Designing a minibinder against the phosphocarrier protein HPr

The site on HPr, a phosphocarrier protein from Eubacteriales, posed a problem of mixed chemistry. Exposed hydrophobic side chains lay beside hydroxyl groups, backbone amides and charged residues, so a binder had to cover a greasy patch while offering partners to the polar groups it took away from water. Every structure and binding outcome described here was computed rather than measured.

Target sequence: MLTNNFVITCAVGLHARPASVLVSIAETFKSDIIIRFKEKEVPAKSLIGVMTLGAETGESIEISVTGEDQEKAMERMVLFFEKELQEL

Starting binder sequence: SRLERIAAGLDPEEVADALHEYGNHLLDRLFDAMERGAPEAEIEALIARVDAVLRALKDVAAKNPNDPRVQRKVARATDNMVGRYDNHLRRFNQ

Modelled complex:
């Protein structure tokens, strides 16, 4: 299991469009990808779940990745949250 | 499963329409459960079922890449369902 924290950099927060992009990325991996925010925990492969988190700009989320491709999945999550999300 | 029965014997446009109708039914149940303060397990189970419909819609579009009617129906169904959920979150969270 690999764990990392990311700040939400998208001006609109982790809403429908950024959430949809994240889910599409997460679905390409076999690993279980879990997002935690405050007292909530959702699969990154659940579009409705990710939207439900309510993570806004400047807030921090925790990503946990477990599986055979967990290293590649976490690398991809780093790229998304640190580079791509701010452009959405 | 219900999703498998929906797909059986229908053309792709009919499948997308049936998935959209079923997805809206699940959303109605999810919103009712959220408003009455149902247990988290019930809410999570309904969310998982709505997600399954959204994935099934995506699969219909993926299996029919050259059919613009199917592409349009799936896109509209997906946008409608996501929009309904987003609107509910705004009202529920005030």
């Amino acid at each position: 299991m690999l764990t990392n924290n990311f700040v939400i950099t998208c001006a609109v927060g982790l809403h429908a469009r950024p959430a949809s992009v994240l889910v599409s990325i997460a679905e390409t991996f076999k690993s279980d990808i879990i997002i935690r925010f405050k007292e909530k925990e959702v699969p990154a492969k659940s579009l409705i779940g990710v939207m439900t988190l309510g993570a806004e700009t400047g807030e921090s989320i925790e990503i946990s990745v477990t599986g055979e491709d967990q290293e590649k999945a976490m690398e991809r999550m780093v790229l998304f949250f640190e580079k791509e999300l701010q452009e959405l | 499963s219900r999703l498998e029965r929906i797909a059986a014997g229908l053309d792709p446009e009919e499948v997308a329409d049936a998935l959209h109708e079923y997805g809206n039914h699940l959303l109605d149940r999810l919103f009712d459960a959220m408003e009455r303060g149902a247990p988290e397990a019930e809410i999570e189970a309904l969310i998982a079922r709505v997600d399954a419909v959204l994935r099934a819609l995506k699969d219909v579009a993926a299996k029919n890449p050259n059919d613009p009617r199917v592409q349009r129906k799936v896109a509209r169904a997906t946008d409608n369902m996501v929009g309904r959920y987003d609107n509910h979150l705004r009202r529920f969270n005030q």

The 94-residue binder used its third and fourth helices to meet the site. Helix 3 lay against target Ser46, Leu47 and Ile48 and reached Glu27, while helix 4 covered target Ala16, Ile48, Met51 and Thr52. A script chose the changes, and each design was built from and compared with the best one so far, called the parent.

The first design made the changes Val82Phe/Tyr85Leu in helix 4. Binder Val82 had rested against target Ala16 and Met51, while Tyr85 had covered target Ile48 and Met51 and hydrogen-bonded to Thr52. With the parent as the baseline, the pair lowered predicted affinity. No reliable bound arrangement emerged. Crowding by the phenylalanine or loss of the tyrosine's ring and hydroxyl could have been responsible.

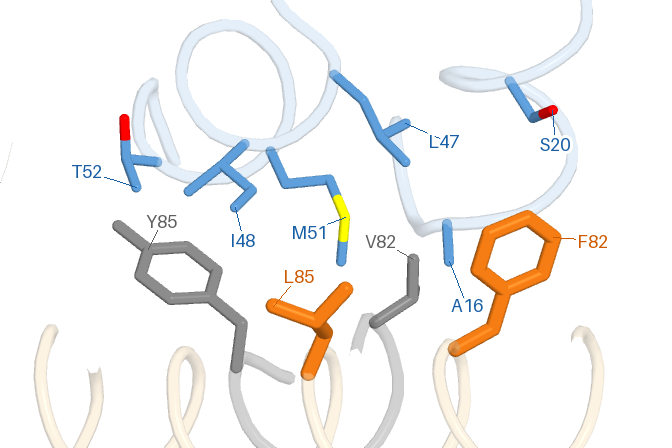
Val82Phe/Tyr85Leu near target Ala16, Ile48, Met51 and Thr52, with old side chains in gray, new ones in orange and target residues in blue. Throughout, dashed lines are the polar contacts of just the one model drawn; the text counts only contacts that most of the models share.

Asp51Pro replaced a helix 3 aspartate that had sat against target Ser46 and Ile48, hydrogen-bonding to Ser46 and to the backbone of Leu47 and Ile48. Checked computationally, it looked like a downgrade, and the binder could not be placed with confidence. A carboxylate suits the exposed amides at the start of a target helix. Proline could not supply those bonds and may also have distorted helix 3.

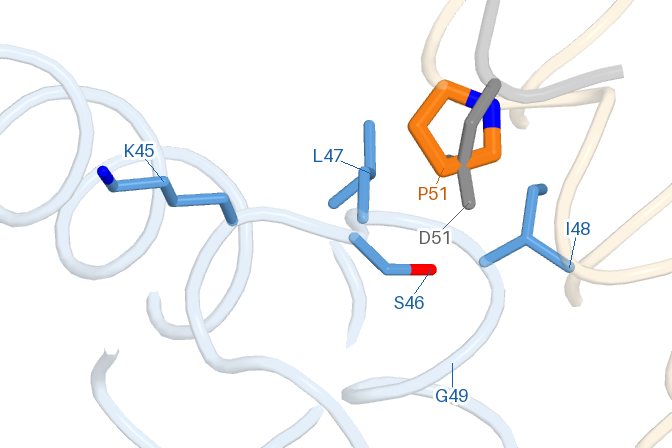
Asp51Pro, overlaid on the parent's pose, near target Ser46, Leu47 and Ile48.

Glu21Arg reversed a charge in helix 2, where the glutamate had made no lasting contact with HPr. This variant was predicted to bind better and became the parent. The arginine made no lasting contact either, so the contacts did not explain the gain, although an effect on the binder's overall charge or fold was possible.

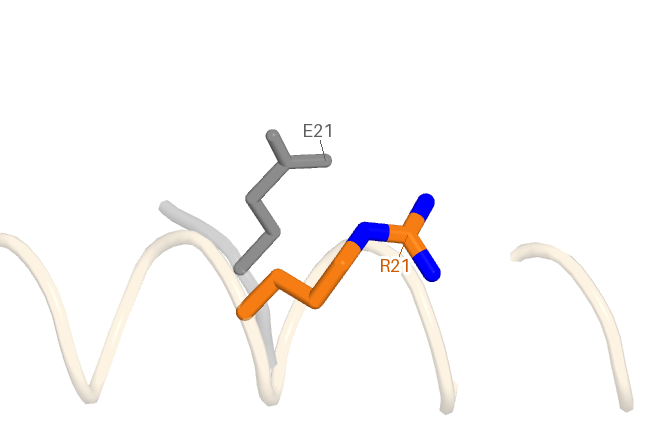
Glu21Arg, with no target residue close enough to be drawn.

Tyr85Leu/Asp86Tyr changed neighbors in helix 4. Both old residues had touched target Met51, and the tyrosine had also engaged target Ile48 and Thr52. Relative to the parent, the pair sharply lowered predicted affinity and left no trustworthy pose. An aromatic ring one position along evidently did not make up for the one removed. Both designs containing Tyr85Leu had lost ground, which cast suspicion on that change without isolating it.

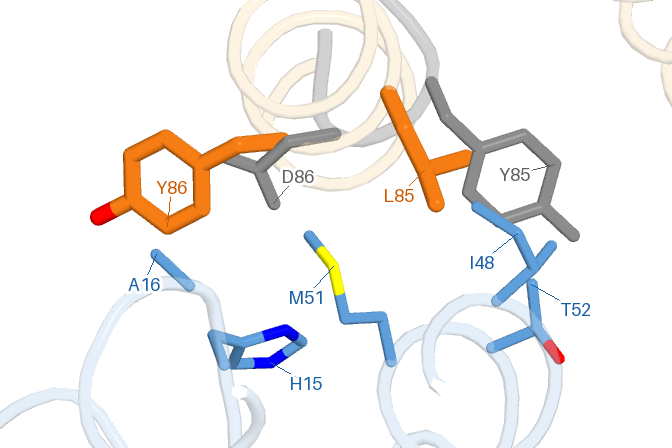
Tyr85Leu/Asp86Tyr beside target His15, Ala16, Ile48, Met51 and Thr52.

Arg2Glu/Arg55Met replaced a helix 1 arginine with no regular target partner and a helix 3 arginine that, in this parent, hydrogen-bonded to the backbone of target Lys45. In the calculation, the design came out as a weaker binder. Glu2 found no partner, and Met55 only grazed target Glu27. Giving up a charged hydrogen-bond donor at this polar edge of the site was a plausible cause.

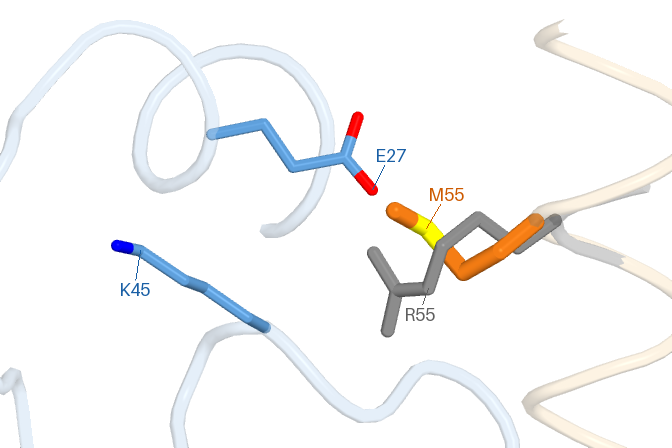
Arg55Met with target Glu27 and Lys45.

Arg2Glu was then made alone, again replacing an arginine that had no steady hold on HPr. The variant was expected to bind about as well as the parent and was not kept. The glutamate stayed out of the interface, and its neutral result pointed to Arg55Met as the likely source of the preceding loss.

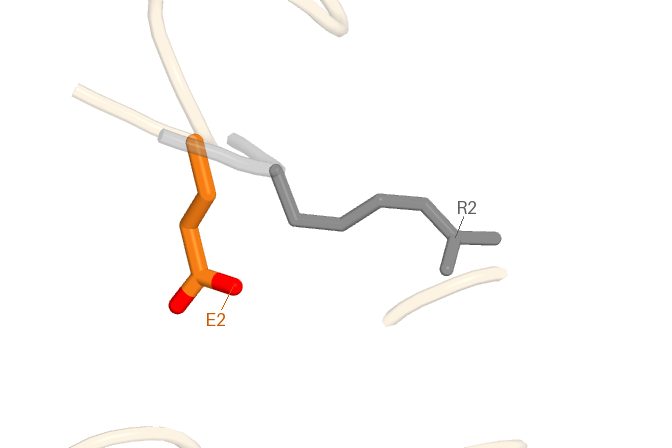
Arg2Glu, with no target residue near enough to show.

Leu54Met/Arg55Lys altered helix 3, where the leucine had leaned on target Ile48 and the arginine had bonded to the backbone of target Lys45. Against the parent, the changes reduced modelled affinity. Met54 only brushed target Leu47, and Lys55 scarcely reached target Glu27. Keeping hydrophobicity and charge was apparently not enough when the side chains changed shape, though the loss could not be assigned to either one.

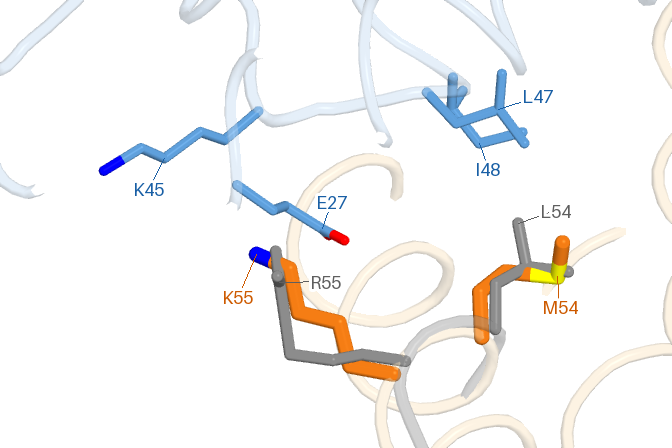
Leu54Met/Arg55Lys among target Glu27, Lys45, Leu47 and Ile48.

Arg29Gln/His88Phe changed residues in helices 2 and 4, neither of which had consistently touched the target. On computational assessment, the pair looked like an upgrade, and both changes were carried forward. Neither new residue engaged HPr, so the contacts offered no explanation. Better packing within the binder was one possibility.

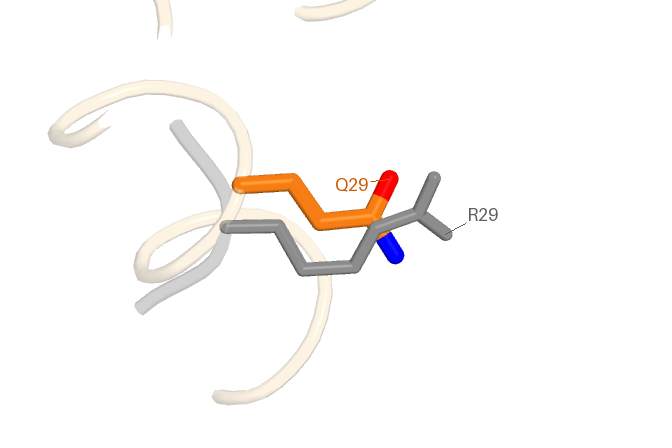
Arg29Gln, with no target residue within drawing distance.

Asp51Phe/Asp86Leu exchanged two binder carboxylates for hydrophobic groups. Asp51 had bonded to target Ser46 and the adjoining backbone, and Asp86 had lain against target Met51. The variant was predicted to bind far worse, and it had no dependable pose. Phenylalanine probably left the target's amides without an acceptor while adding bulk, although the leucine may have contributed.

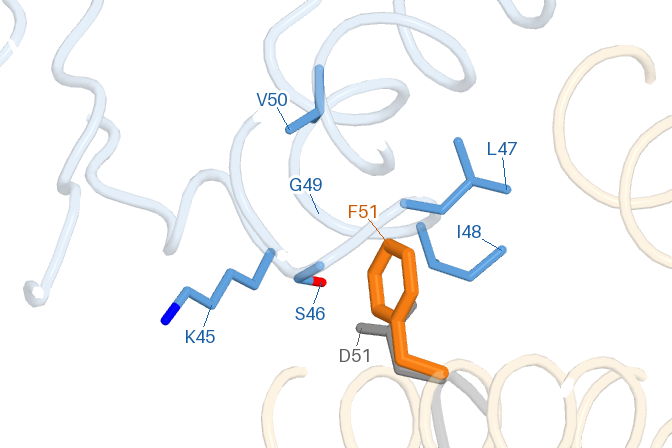
Asp51Phe, superimposed on the parent's pose, near target Ser46, Leu47, Ile48 and Gly49.

His25Thr/Val50Thr replaced a helix 2 histidine with no persistent target contact and a helix 3 valine that had touched target Ile48. Compared with the parent, the pair raised predicted affinity, and both changes were kept. Thr50, similar in shape to valine, still met Ile48. Elsewhere, binder Val82 regained the contact with target Ala16 seen at the start, while Arg55 lost its bond to the backbone of target Lys45, so that bond was apparently dispensable. The binder may have settled a little differently, but neither threonine could be credited alone.

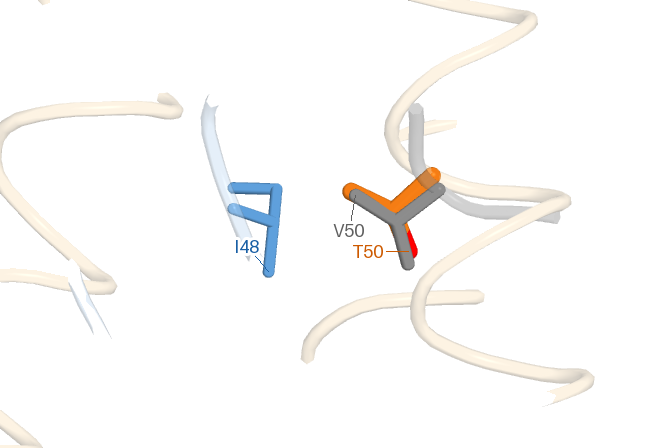
Val50Thr next to target Ile48.

Ile47Asn put an amide in place of a helix 3 isoleucine that had nestled against target Ile48. When modelled, it looked like a severe downgrade. Asn47 still touched Ile48, so the mere presence of a contact did not account for the difference. A polar amide probably made a poor partner for that hydrocarbon side chain, and it may also have weakened the binder's helix.

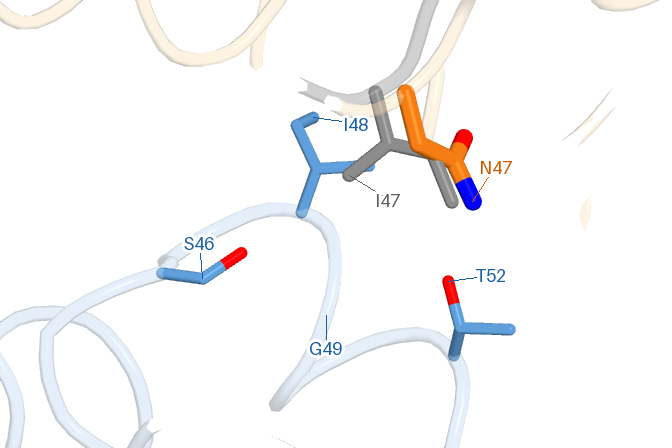
Ile47Asn with target Ser46, Ile48, Gly49 and Thr52.

Arg55Asn/Leu89Tyr changed an arginine that by now only skimmed target Glu27 and Lys45, along with a helix 4 leucine that rested on target Met51. This variant was computed to bind much more weakly. Asn55 grazed Glu27, while Tyr89 met target Thr52 and Gly54 and hydrogen-bonded to the Thr52 backbone. The new contacts may have been a poor trade for covering Met51, though shortening residue 55 could also have mattered.

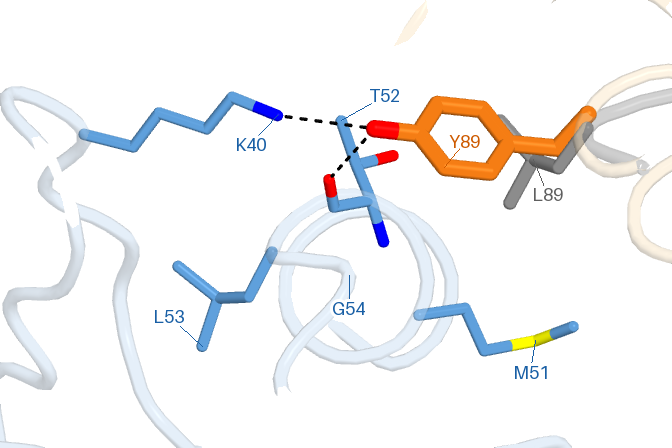
Leu89Tyr near target Met51, Thr52, Leu53 and Gly54.

Leu54Gly/Lys58Gln replaced the helix 3 leucine beside target Ile48 and the lysine that formed a salt bridge with target Glu27. With the parent as the reference, predicted affinity fell steeply. Neither new residue held a contact with HPr. Lost hydrophobic cover, a lost charge pair and the flexibility of glycine in a helix were all plausible contributors.

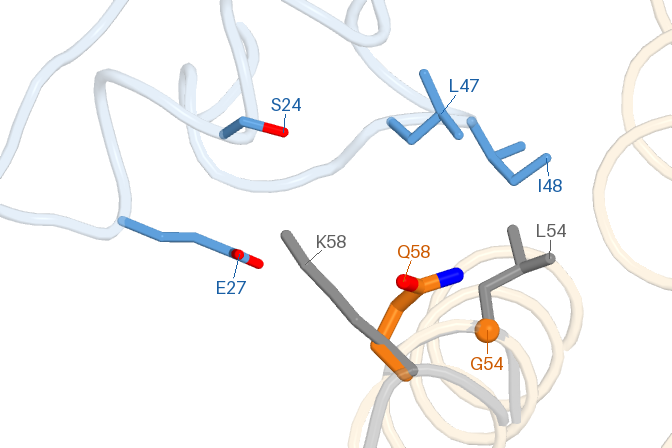
Leu54Gly/Lys58Gln opposite target Ser24, Glu27, Leu47 and Ile48.

Phe31Met/Arg49Gln changed positions in helices 2 and 3 that had no stable contact with the target. Evaluated by computation, the design looked like an improved binder, and it became the parent. Both new residues remained outside the interface, but binder Ile47 now also reached target Thr52. A small adjustment of the helical bundle could have produced this, with neither change singled out.

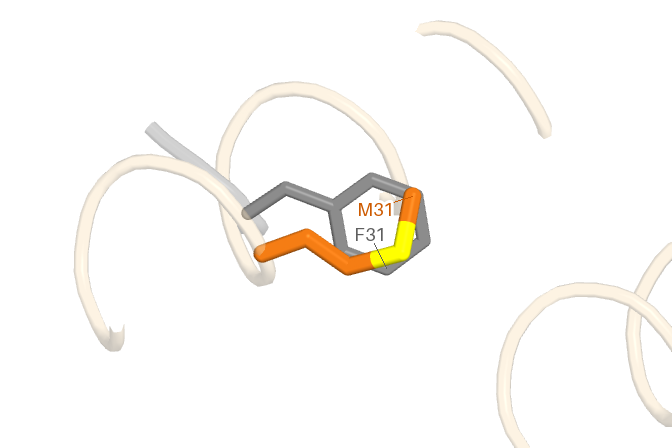
Phe31Met, with no target residue close enough to appear.

Thr50Ser/Leu89Val shortened two binder side chains, which had touched target Ile48 and Met51 respectively. The variant was predicted to bind about the same, and the parent was retained. Ser50 only brushed Ile48, and Val89 made glancing contact with target Met51 and Gly54, while binder Arg90 came to rest on target His15. That added contact may have offset the thinner packing.

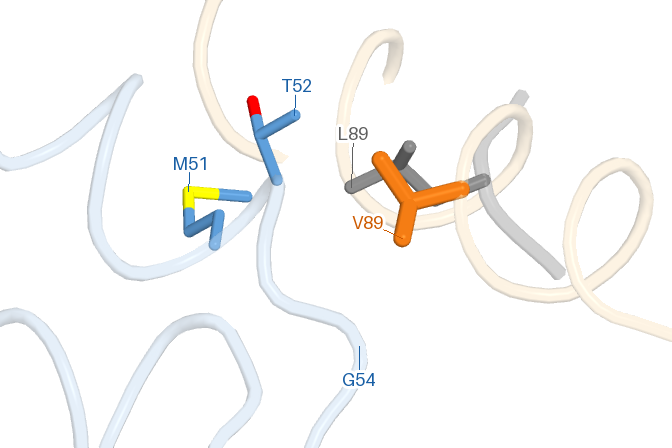
Leu89Val beside target Met51, Thr52 and Gly54.

Asp51Trp/Asp86Asn replaced the aspartate bonded to target Ser46 and the backbone of Leu47 and Ile48, together with the aspartate now lying against target Ala16 and Met51. Set against the parent, the pair greatly lowered computed affinity, and no convincing bound pose remained. As with proline and phenylalanine at position 51, loss of the carboxylate was the likeliest reason, although Asp86Asn was not tested separately.

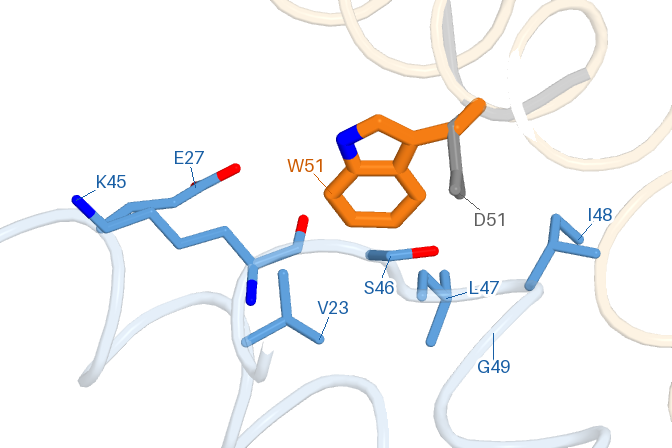
Asp51Trp, laid over the parent's pose, near target Lys45, Ser46, Leu47 and Ile48.

The best design overall was the one produced by Phe31Met/Arg49Gln, and it differed from the start by Glu21Arg/His25Thr/Arg29Gln/Phe31Met/Arg49Gln/Val50Thr/His88Phe. It was predicted to bind far better than the starting design, with a confidently modelled interface.

Final binder sequence: SRLERIAAGLDPEEVADALHRYGNTLLDQLMDAMERGAPEAEIEALIAQTDAVLRALKDVAAKNPNDPRVQRKVARATDNMVGRYDNFLRRFNQ

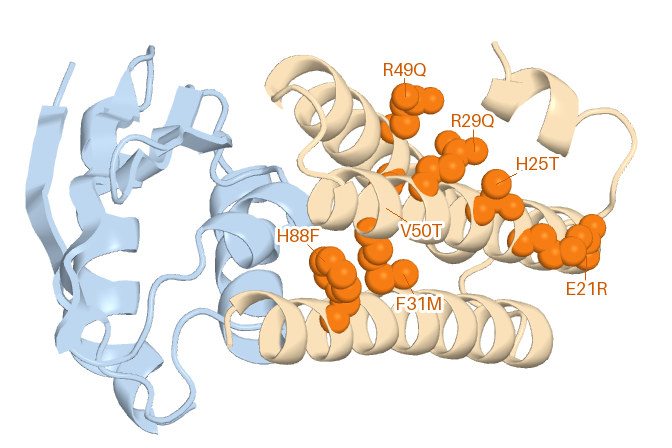
The whole final complex, with the target in pale blue, the binder in pale orange and the side chains that differ from the start as orange spheres.

The predictions favored preserving the original binding face while varying the scaffold around it. Of the retained changes, only Val50Thr lay in steady contact with HPr, and the reasons for the gains remained uncertain. On helix 3, the clearest preferences, each backed by a single change, were an aspartate at binder position 51 for target Ser46 and the neighboring backbone amides, and a hydrophobic isoleucine at 47 for target Ile48. Paired changes gave softer support for leucine at 54, a compact residue such as threonine at 50, arginine at 55 along the polar edge, and lysine at 58 opposite target Glu27.

On helix 4, the favored design kept Tyr85 to span target Ile48 and Met51 and bond to Thr52, Val82 and Asp86 against target Ala16 and Met51, and an aliphatic residue at 89 beside Met51. The predictions argued against replacing the carboxylate at 51, making 47 polar, or stripping back 54 and 58 together. They also counseled caution with new aromatic rings at 82, 86 or 89, each of which appeared only in a paired design expected to bind worse.